Researcher: A methionine, close to a pair of histidines, lies in the middle of the site on this rhamnosyl O-methyltransferase from Sulfitobacter.

The target sequence is: MIRSFKTPFTRPQLGAYHHGVMQYHYRDVMCNKSPIDIALYLHLIHAVQPATFIEIGTKFGGSAMMFRDVVRMYDMQTQIVSIDRAPPDVDDRFDGIRFVAGDVMALEQTFEQNAMFDLPRPWILSEDSAHTFDACMAVLEFGAQHLRSGEYLIMEDSVLAELDLADRFDGGPSRALETYLTQHPDIYDIDKTYCDMFGVNATTNPNGYLRKR

The starting minibinder is: NKLREERLKEEAEFAVDFLVKNFPYLAGGDADDPDDREKLIAFVTDIFKGAYGKNPKMLEMALQVLAEYRAKR

Co-folded model of the target and the binder:
Amino acid sequence: MIRSFKTPFTRPQLGAYHHGVMQYHYRDVMCNKSPIDIALYLHLIHAVQPATFIEIGTKFGGSAMMFRDVVRMYDMQTQIVSIDRAPPDVDDRFDGIRFVAGDVMALEQTFEQNAMFDLPRPWILSEDSAHTFDACMAVLEFGAQHLRSGEYLIMEDSVLAELDLADRFDGGPSRALETYLTQHPDIYDIDKTYCDMFGVNATTNPNGYLRKR
Amino acid sequence: NKLREERLKEEAEFAVDFLVKNFPYLAGGDADDPDDREKLIAFVTDIFKGAYGKNPKMLEMALQVLAEYRAKR
């Protein structure tokens, strides 16, 4: 059994917080990422020094732009790759980001067709796409097979269950995390350094910061 | 194209579901009370204009989804 998914926020506080998340823009592009988790990504990226950062779920490109700016701020040569079934129309603000058309349910094929298995290590892999149970399970299994020891998988939005929104996602990321980590206790560690930095699971990604063993 | 429109509709449907469920905590109303219906619609409309105002296609889809939600009640 894994640790609780409960955040330290009251239900009204969590609702207000997530209301802000859904309106958040990064440089005028919809980002929809929690400020607490932006700070956690800043810390994680610096600590890991990834050669490649892979995002699944581009949406409007706001988070991809942010991650590109973070690695530039750190003077890192990290490759930013952002995967989506329908990549957005982008302009010159998105230079230095590799947008890849792909389906979260077919990551092996996406990586093969785009020469992504040869991308330099270490990797950080961030899942922020469909949030369905099946999509989250597919990413967990992909990471189990293809991440190296010490590389990270971040599963976004395990908070959806606490917001009463998990049913539209077949239990969503928290159900996938609980199911997979219970069945496969030796594959990933929940990295409490990140999940608990601001309070136990004080994040929109409770138990979602995973380090590959 | 069709995949992008489907994507925008799904995003708008999620946003309506979230806002309806959080209406009591954010606006002090009850989504199931007919007397609060116009307050709920105004609450959701205002947030959509703030969140999607710089993306005309997303705003149009969001308001369409809100209109469909309103019609079902």

How do they meet?

Modeller: The binder's first helix runs across the site, and its second lies beside the target's M22, Q23 and H25. All structures and outcomes here are computed predictions, and real binding may differ.

Researcher: The first mutant has E11P, F14L and K21R. Binder E11 pairs with target K59, F14 rests against H18, L160, L165, R168 and F169, and K21 bonds to the D164 backbone. What happens?

Modeller: Predicted affinity falls sharply, and the binder has no reliable placement. Proline may disrupt the helix and leucine may underfill the pocket, but their effects cannot be separated.

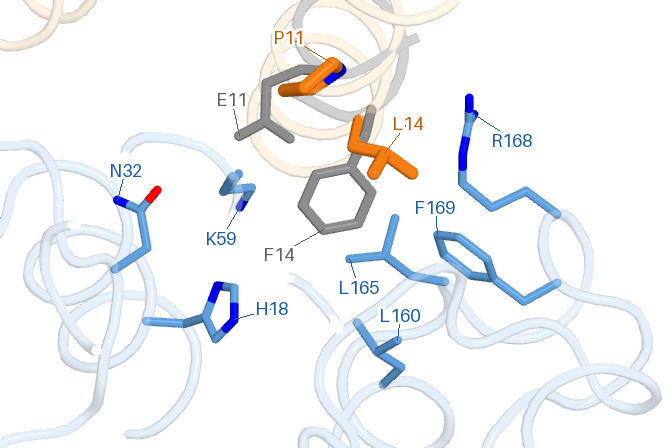
F14L and E11P, overlaid on the parent's pose near target K59, L165 and F169, with old side chains gray, new ones orange and target residues blue. Dashes in these pictures mark polar contacts in a single prediction; the text follows the consensus of the predictions, so the two can differ.

Researcher: What about E11D, D17E and K54R? The old residues form salt bridges with the target's K59, R168 and D28, respectively.

Modeller: The modelled interaction gets stronger, and this becomes the parent. All three bridges survive, and R54 also lies against target H25 and D28. Keeping the charges while adjusting their reach may improve the fit.

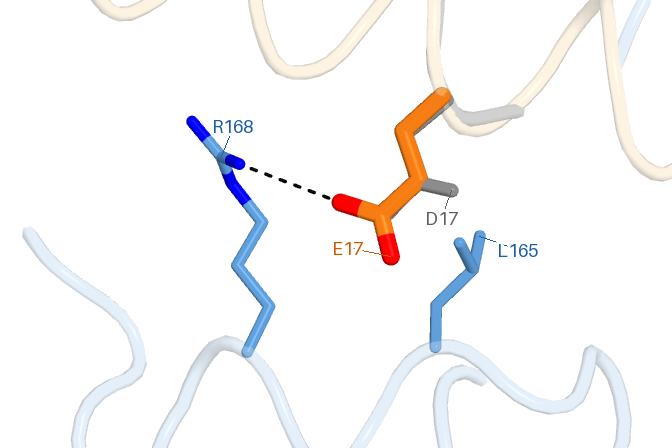
D17E beside target L165 and R168.

Researcher: And F14Q alone, replacing the ring that touches target L160, L165, R168 and F169?

Modeller: It scores far below the parent, with no dependable pose. A polar amide is probably a poor substitute in this largely hydrophobic pocket.

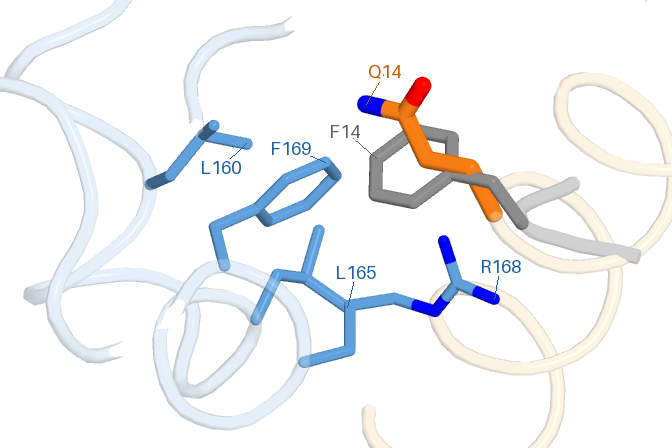
F14Q among target L160, L165, R168 and F169.

Researcher: Take L3M, Y52Q and R54N. Binder L3 touches target R85 and A86, Y52 touches M30, and R54 pairs with D28.

Modeller: Predicted binding is weaker, and the placement is uncertain. Losing an aromatic contact and a charge pair together could explain it.

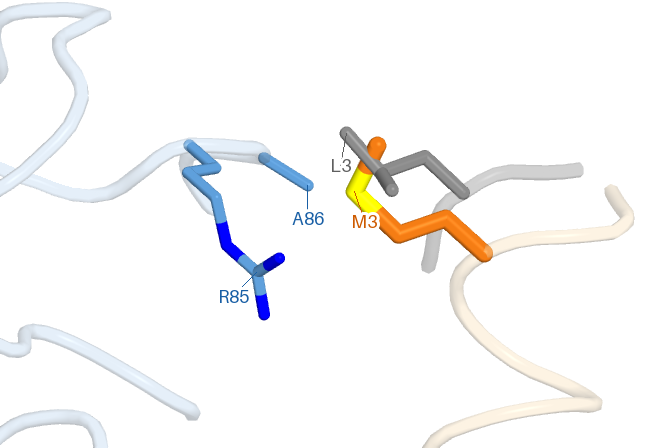
L3M near target R85 and A86.

Researcher: What does N22S do, given that the asparagine hydrogen-bonds to target R11?

Modeller: It is expected to reduce affinity. Serine makes no lasting contact, probably because it is too short.

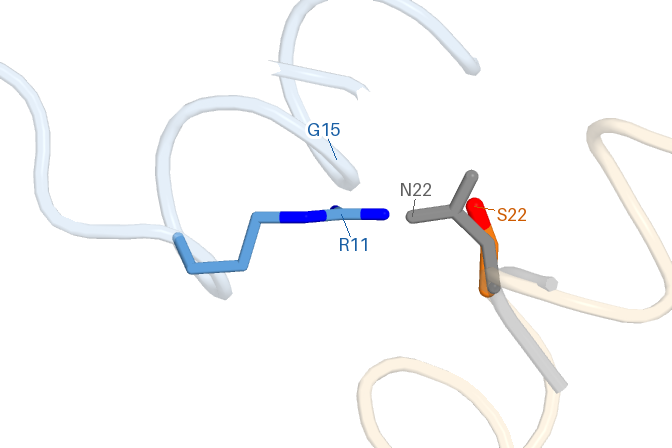
N22S near target R11 and G15.

Researcher: Consider A15S, A27E and A51K. Binder A15 grazes target M22, A27 has no regular partner, and A51 touches Q23 and bonds to H25 through its backbone.

Modeller: Predicted affinity rises, so all three are carried forward. K51 keeps alanine's contacts, lies along target M22 and M30, and hydrogen-bonds to N32 and the M22 backbone. The other two positions gain nothing, which suggests a role for lysine without isolating it.

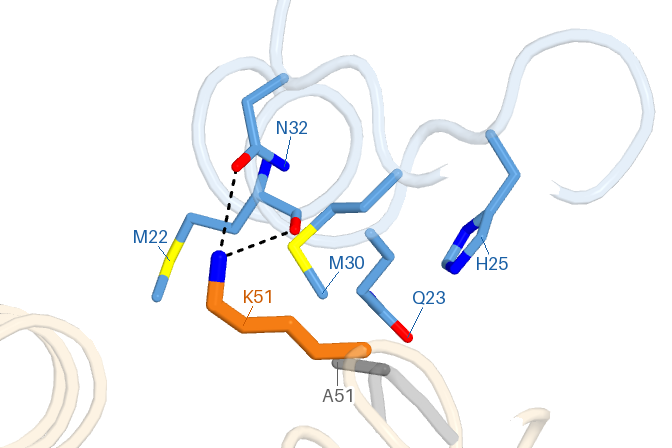
A51K among target M22, Q23, H25, M30 and N32.

Researcher: What if K51L replaces that lysine, with its contacts from target M22 to N32?

Modeller: The modelled interaction gets much weaker. Leucine touches only Q23, and binder L19 loses its contacts too. A branched hydrocarbon appears to lack both the reach and the polar tip that this spot rewards.

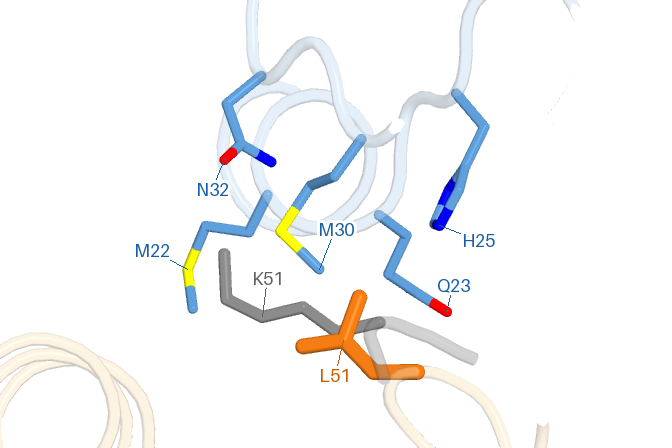
K51L beside target M22, Q23, H25, M30 and N32.

Researcher: How about F18M, N22H and F43I? Binder F18 touches target H18, H19, M22, L163 and L165, N22 bonds to R11, H19 and the G15 backbone, and F43 touches H19.

Modeller: This scores below the parent. H22 still bonds to target R11, but M18 and I43 both lose target H19. Removing two rings plausibly leaves that histidine poorly covered.

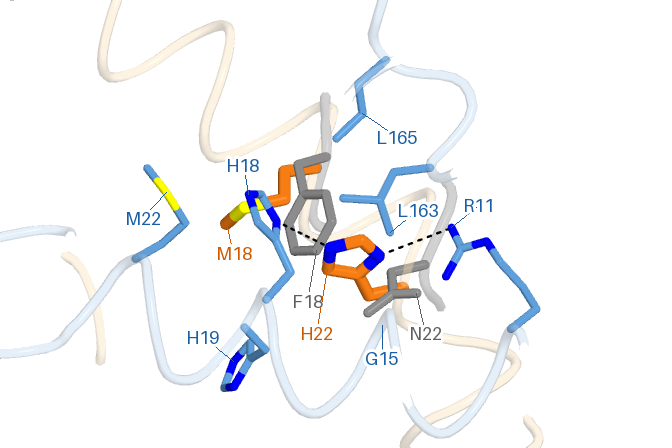
F18M and N22H near target R11, H18, H19 and M22.

Researcher: Now L19F, I47F and G50S. Binder L19 touches target H19 and M22, I47 touches H19 and Q23, and G50 skims Q23 and H25.

Modeller: Together they are expected to enhance affinity, making a new parent. F47 spans target H19, M22 and Q23, and S50 hydrogen-bonds to Q23, while F19 retains only H19. The broader ring at 47 and the added bond are both plausible contributors.

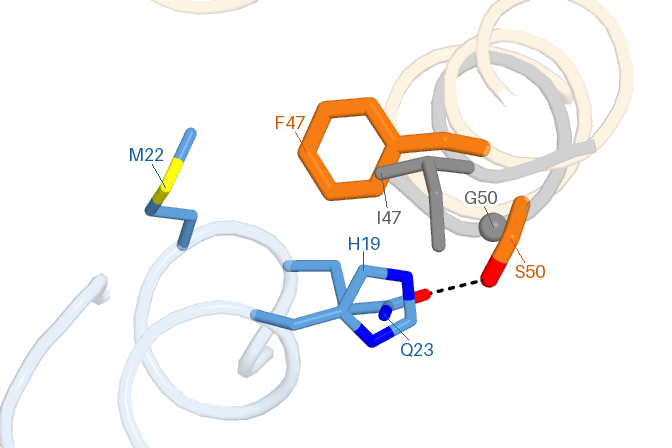
I47F and G50S against target H19, M22 and Q23.

Researcher: What of K21H, N22K and L26H? Binder K21 bonds to the target's D164 backbone, N22 to R11 and the L163 backbone, and L26 covers G15 and A16.

Modeller: Predicted affinity drops steeply. Neither new histidine holds a contact, and binder Y25 leaves target R11 and P12. K22 has a backbone bond to R11 and touches L165, but this end of the helix seems to have lost its fit.

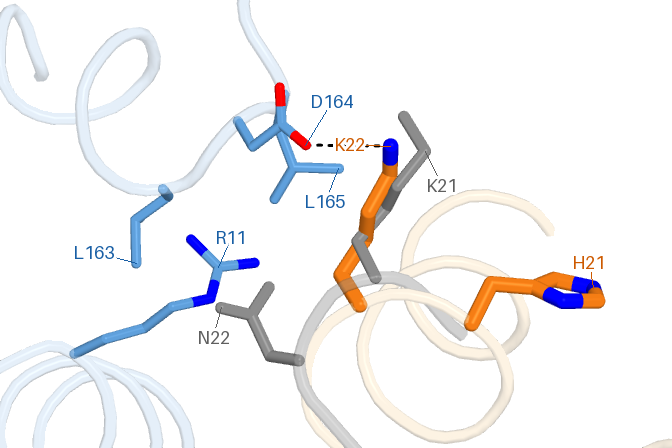
N22K and K21H near target R11, L163, D164 and L165.

Researcher: And F19L, restoring leucine where the ring touches target H19?

Modeller: Predicted binding is stronger, and this is now the parent. Leucine only brushes that histidine, but binder L26 regains contact with it, and R54 settles against target D28. Phenylalanine may have crowded its neighbours, so a successful group of substitutions can include an unhelpful one.

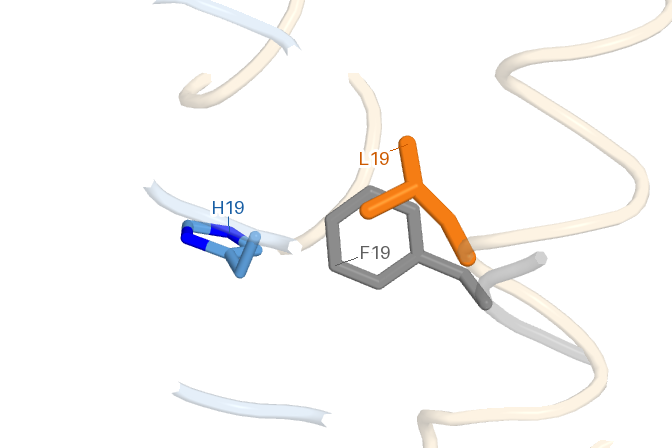
F19L beside target H19.

Researcher: Suppose L3N, L19H and K51R come together. Binder L3 touches target R85 and A86, L19 brushes H19, and K51 contacts M22, Q23, H25 and M30.

Modeller: The modelled interaction gets weaker. The binder's new histidine bonds to target H19, but N3 hardly reaches R85, and binder R4 loses its bridge to D89. R51 keeps lysine's bonds yet approaches the positive target K59, so repulsion may add to the cost.

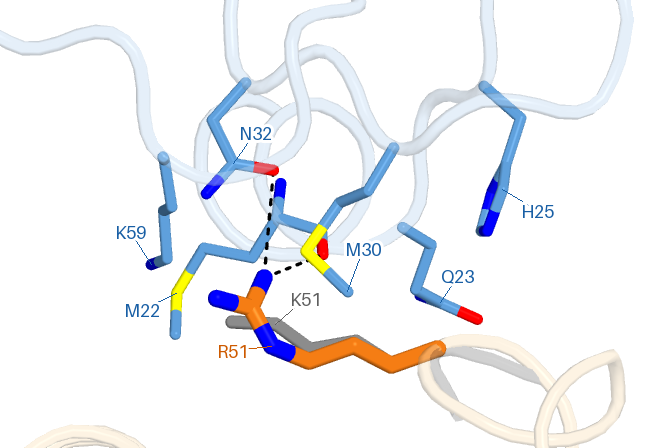
K51R near target M22, H25, M30, N32 and K59.

Researcher: What about N22Q, M58E and A67P? Binder N22 contacts target R11 and G15, M58 touches F60, and A67 has no stable contact.

Modeller: Predicted affinity is essentially unchanged, and the parent stays. Q22 keeps the R11 bond and adds one to the target's L163 backbone. E58 leaves target F60, while binder R4, R7 and D11 move against it and R4 loses its bonds to P87 and D89. Gains and losses may cancel.

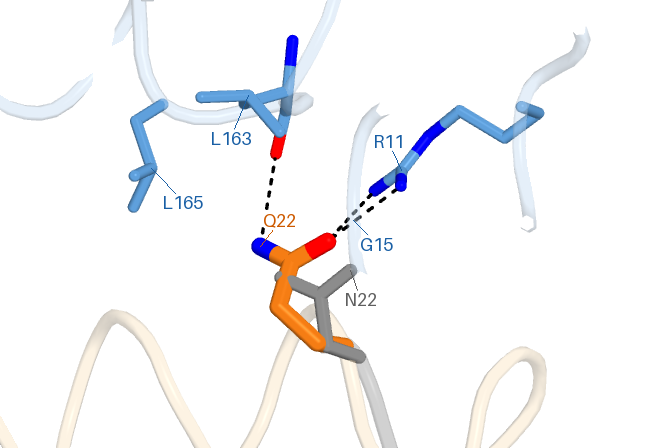
N22Q near target R11, G15, L163 and L165.

Researcher: Take R7N, S15F and L26Y. Binder R7 pairs with target D84, S15 grazes M22, and L26 covers G15, A16 and H19.

Modeller: The mutant scores far below the parent. The salt bridge disappears, and Y26 misses G15. F15 reaches target M22, but binder F14, F18 and K51 all lose it, suggesting that the extra bulk displaces existing packing.

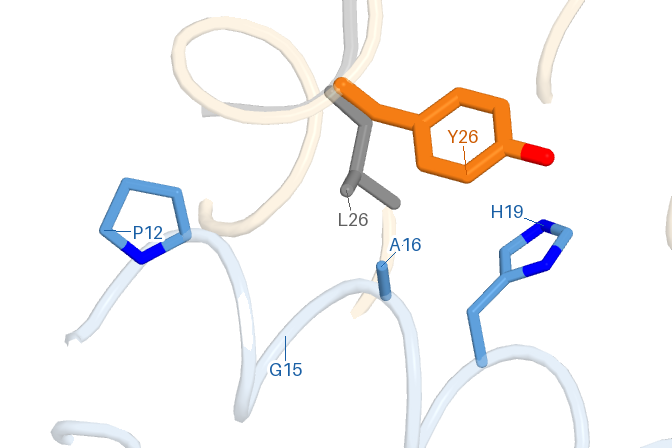
L26Y near target P12, G15, A16 and H19.

Researcher: And F14L, L26I and F47I? Binder F14 contacts target M22, L160, L165, R168 and F169, L26 covers G15, A16 and H19, and F47 spans H19, M22 and Q23.

Modeller: Predicted affinity falls. L14 keeps only R168 and F169, I26 only A16, and I47 loses M22. All remain hydrophobic, so size and shape probably matter too.

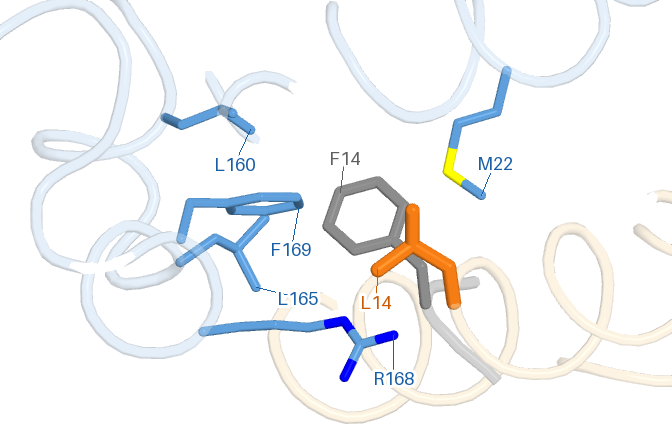
F14L among target M22, L160, L165, R168 and F169.

Researcher: How do E13R, F47K and R54H fare? Binder E13 is just within reach of target R168, F47 lies over H19, M22 and Q23, and R54 engages H25 and D28.

Modeller: Predicted binding is much weaker. R13 has no lasting partner, K47 keeps only H19, and H54 loses the D28 bridge. The second helix likely suffers from giving up both its broad ring and its charge pair.

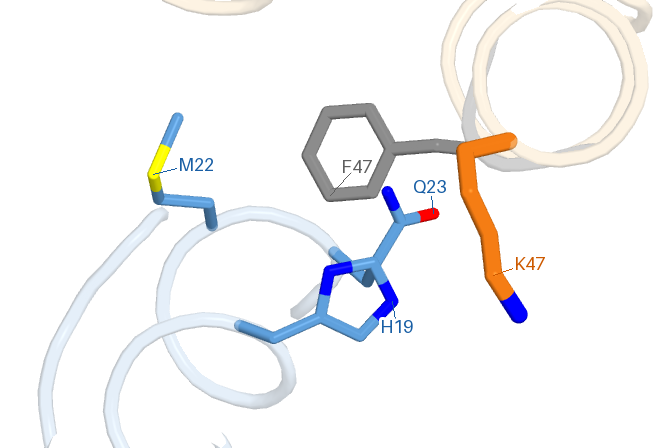
F47K beside target H19, M22 and Q23.

Researcher: What does K51Y do, where lysine touches target M22, Q23 and M30 and bonds to the M22 and H25 backbones?

Modeller: It is expected to reduce affinity. Tyrosine retains the packing, adds contact with H25 and bonds to N32, but loses the bond to the M22 backbone. That bond may matter, though the contacts alone do not settle it.

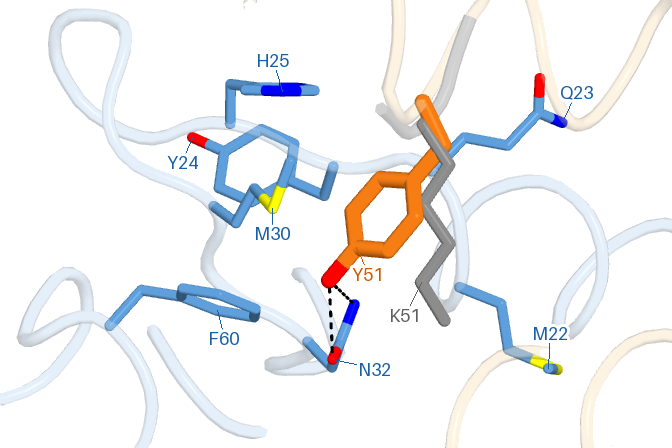
K51Y among target M22, Q23, H25, M30 and N32.

Researcher: Which design comes out best?

Modeller: The parent produced by F19L, which scores far above the start and has a confidently predicted interface. It carries E11D, A15S, D17E, A27E, I47F, G50S, A51K and K54R.

Its sequence is: NKLREERLKEDAEFSVEFLVKNFPYLEGGDADDPDDREKLIAFVTDFFKSKYGRNPKMLEMALQVLAEYRAKR

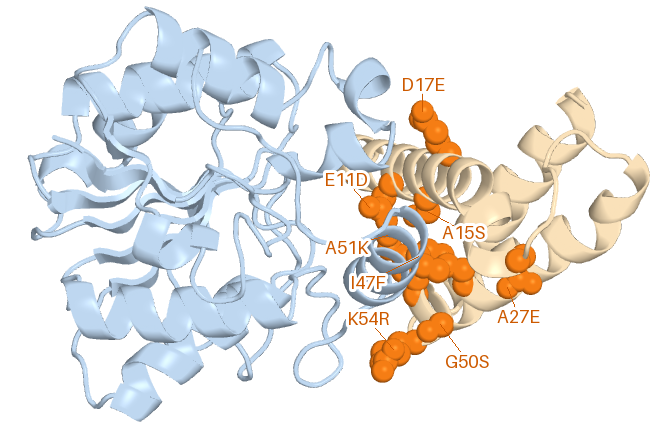
The final complex, with the target pale blue, the binder pale orange and side chains that differ from the start as orange spheres.

Researcher: What does this target want from a binder?

Modeller: The predictions favor an aromatic centre: binder F14 in the pocket by target L165 and F169, with F18 and F47 over H19 and M22. Binder position 51 does best with lysine, whose long chain packs while its tip bonds to the target backbone. Position 22 suits an amide that reaches target R11, and positions 19 and 26 suit leucine. Around the rim, the favored design pairs binder R4, R7 and R54 with target D89, D84 and D28, and binder D11 and E17 with K59 and R168.

The clearest things to avoid, each a predicted loss by itself, are glutamine at 14, phenylalanine at 19, serine at 22, and leucine or tyrosine at 51. Grouped substitutions also caution, less firmly, against shrinking the central rings, adding bulk at 15 or removing the rim's salt bridges.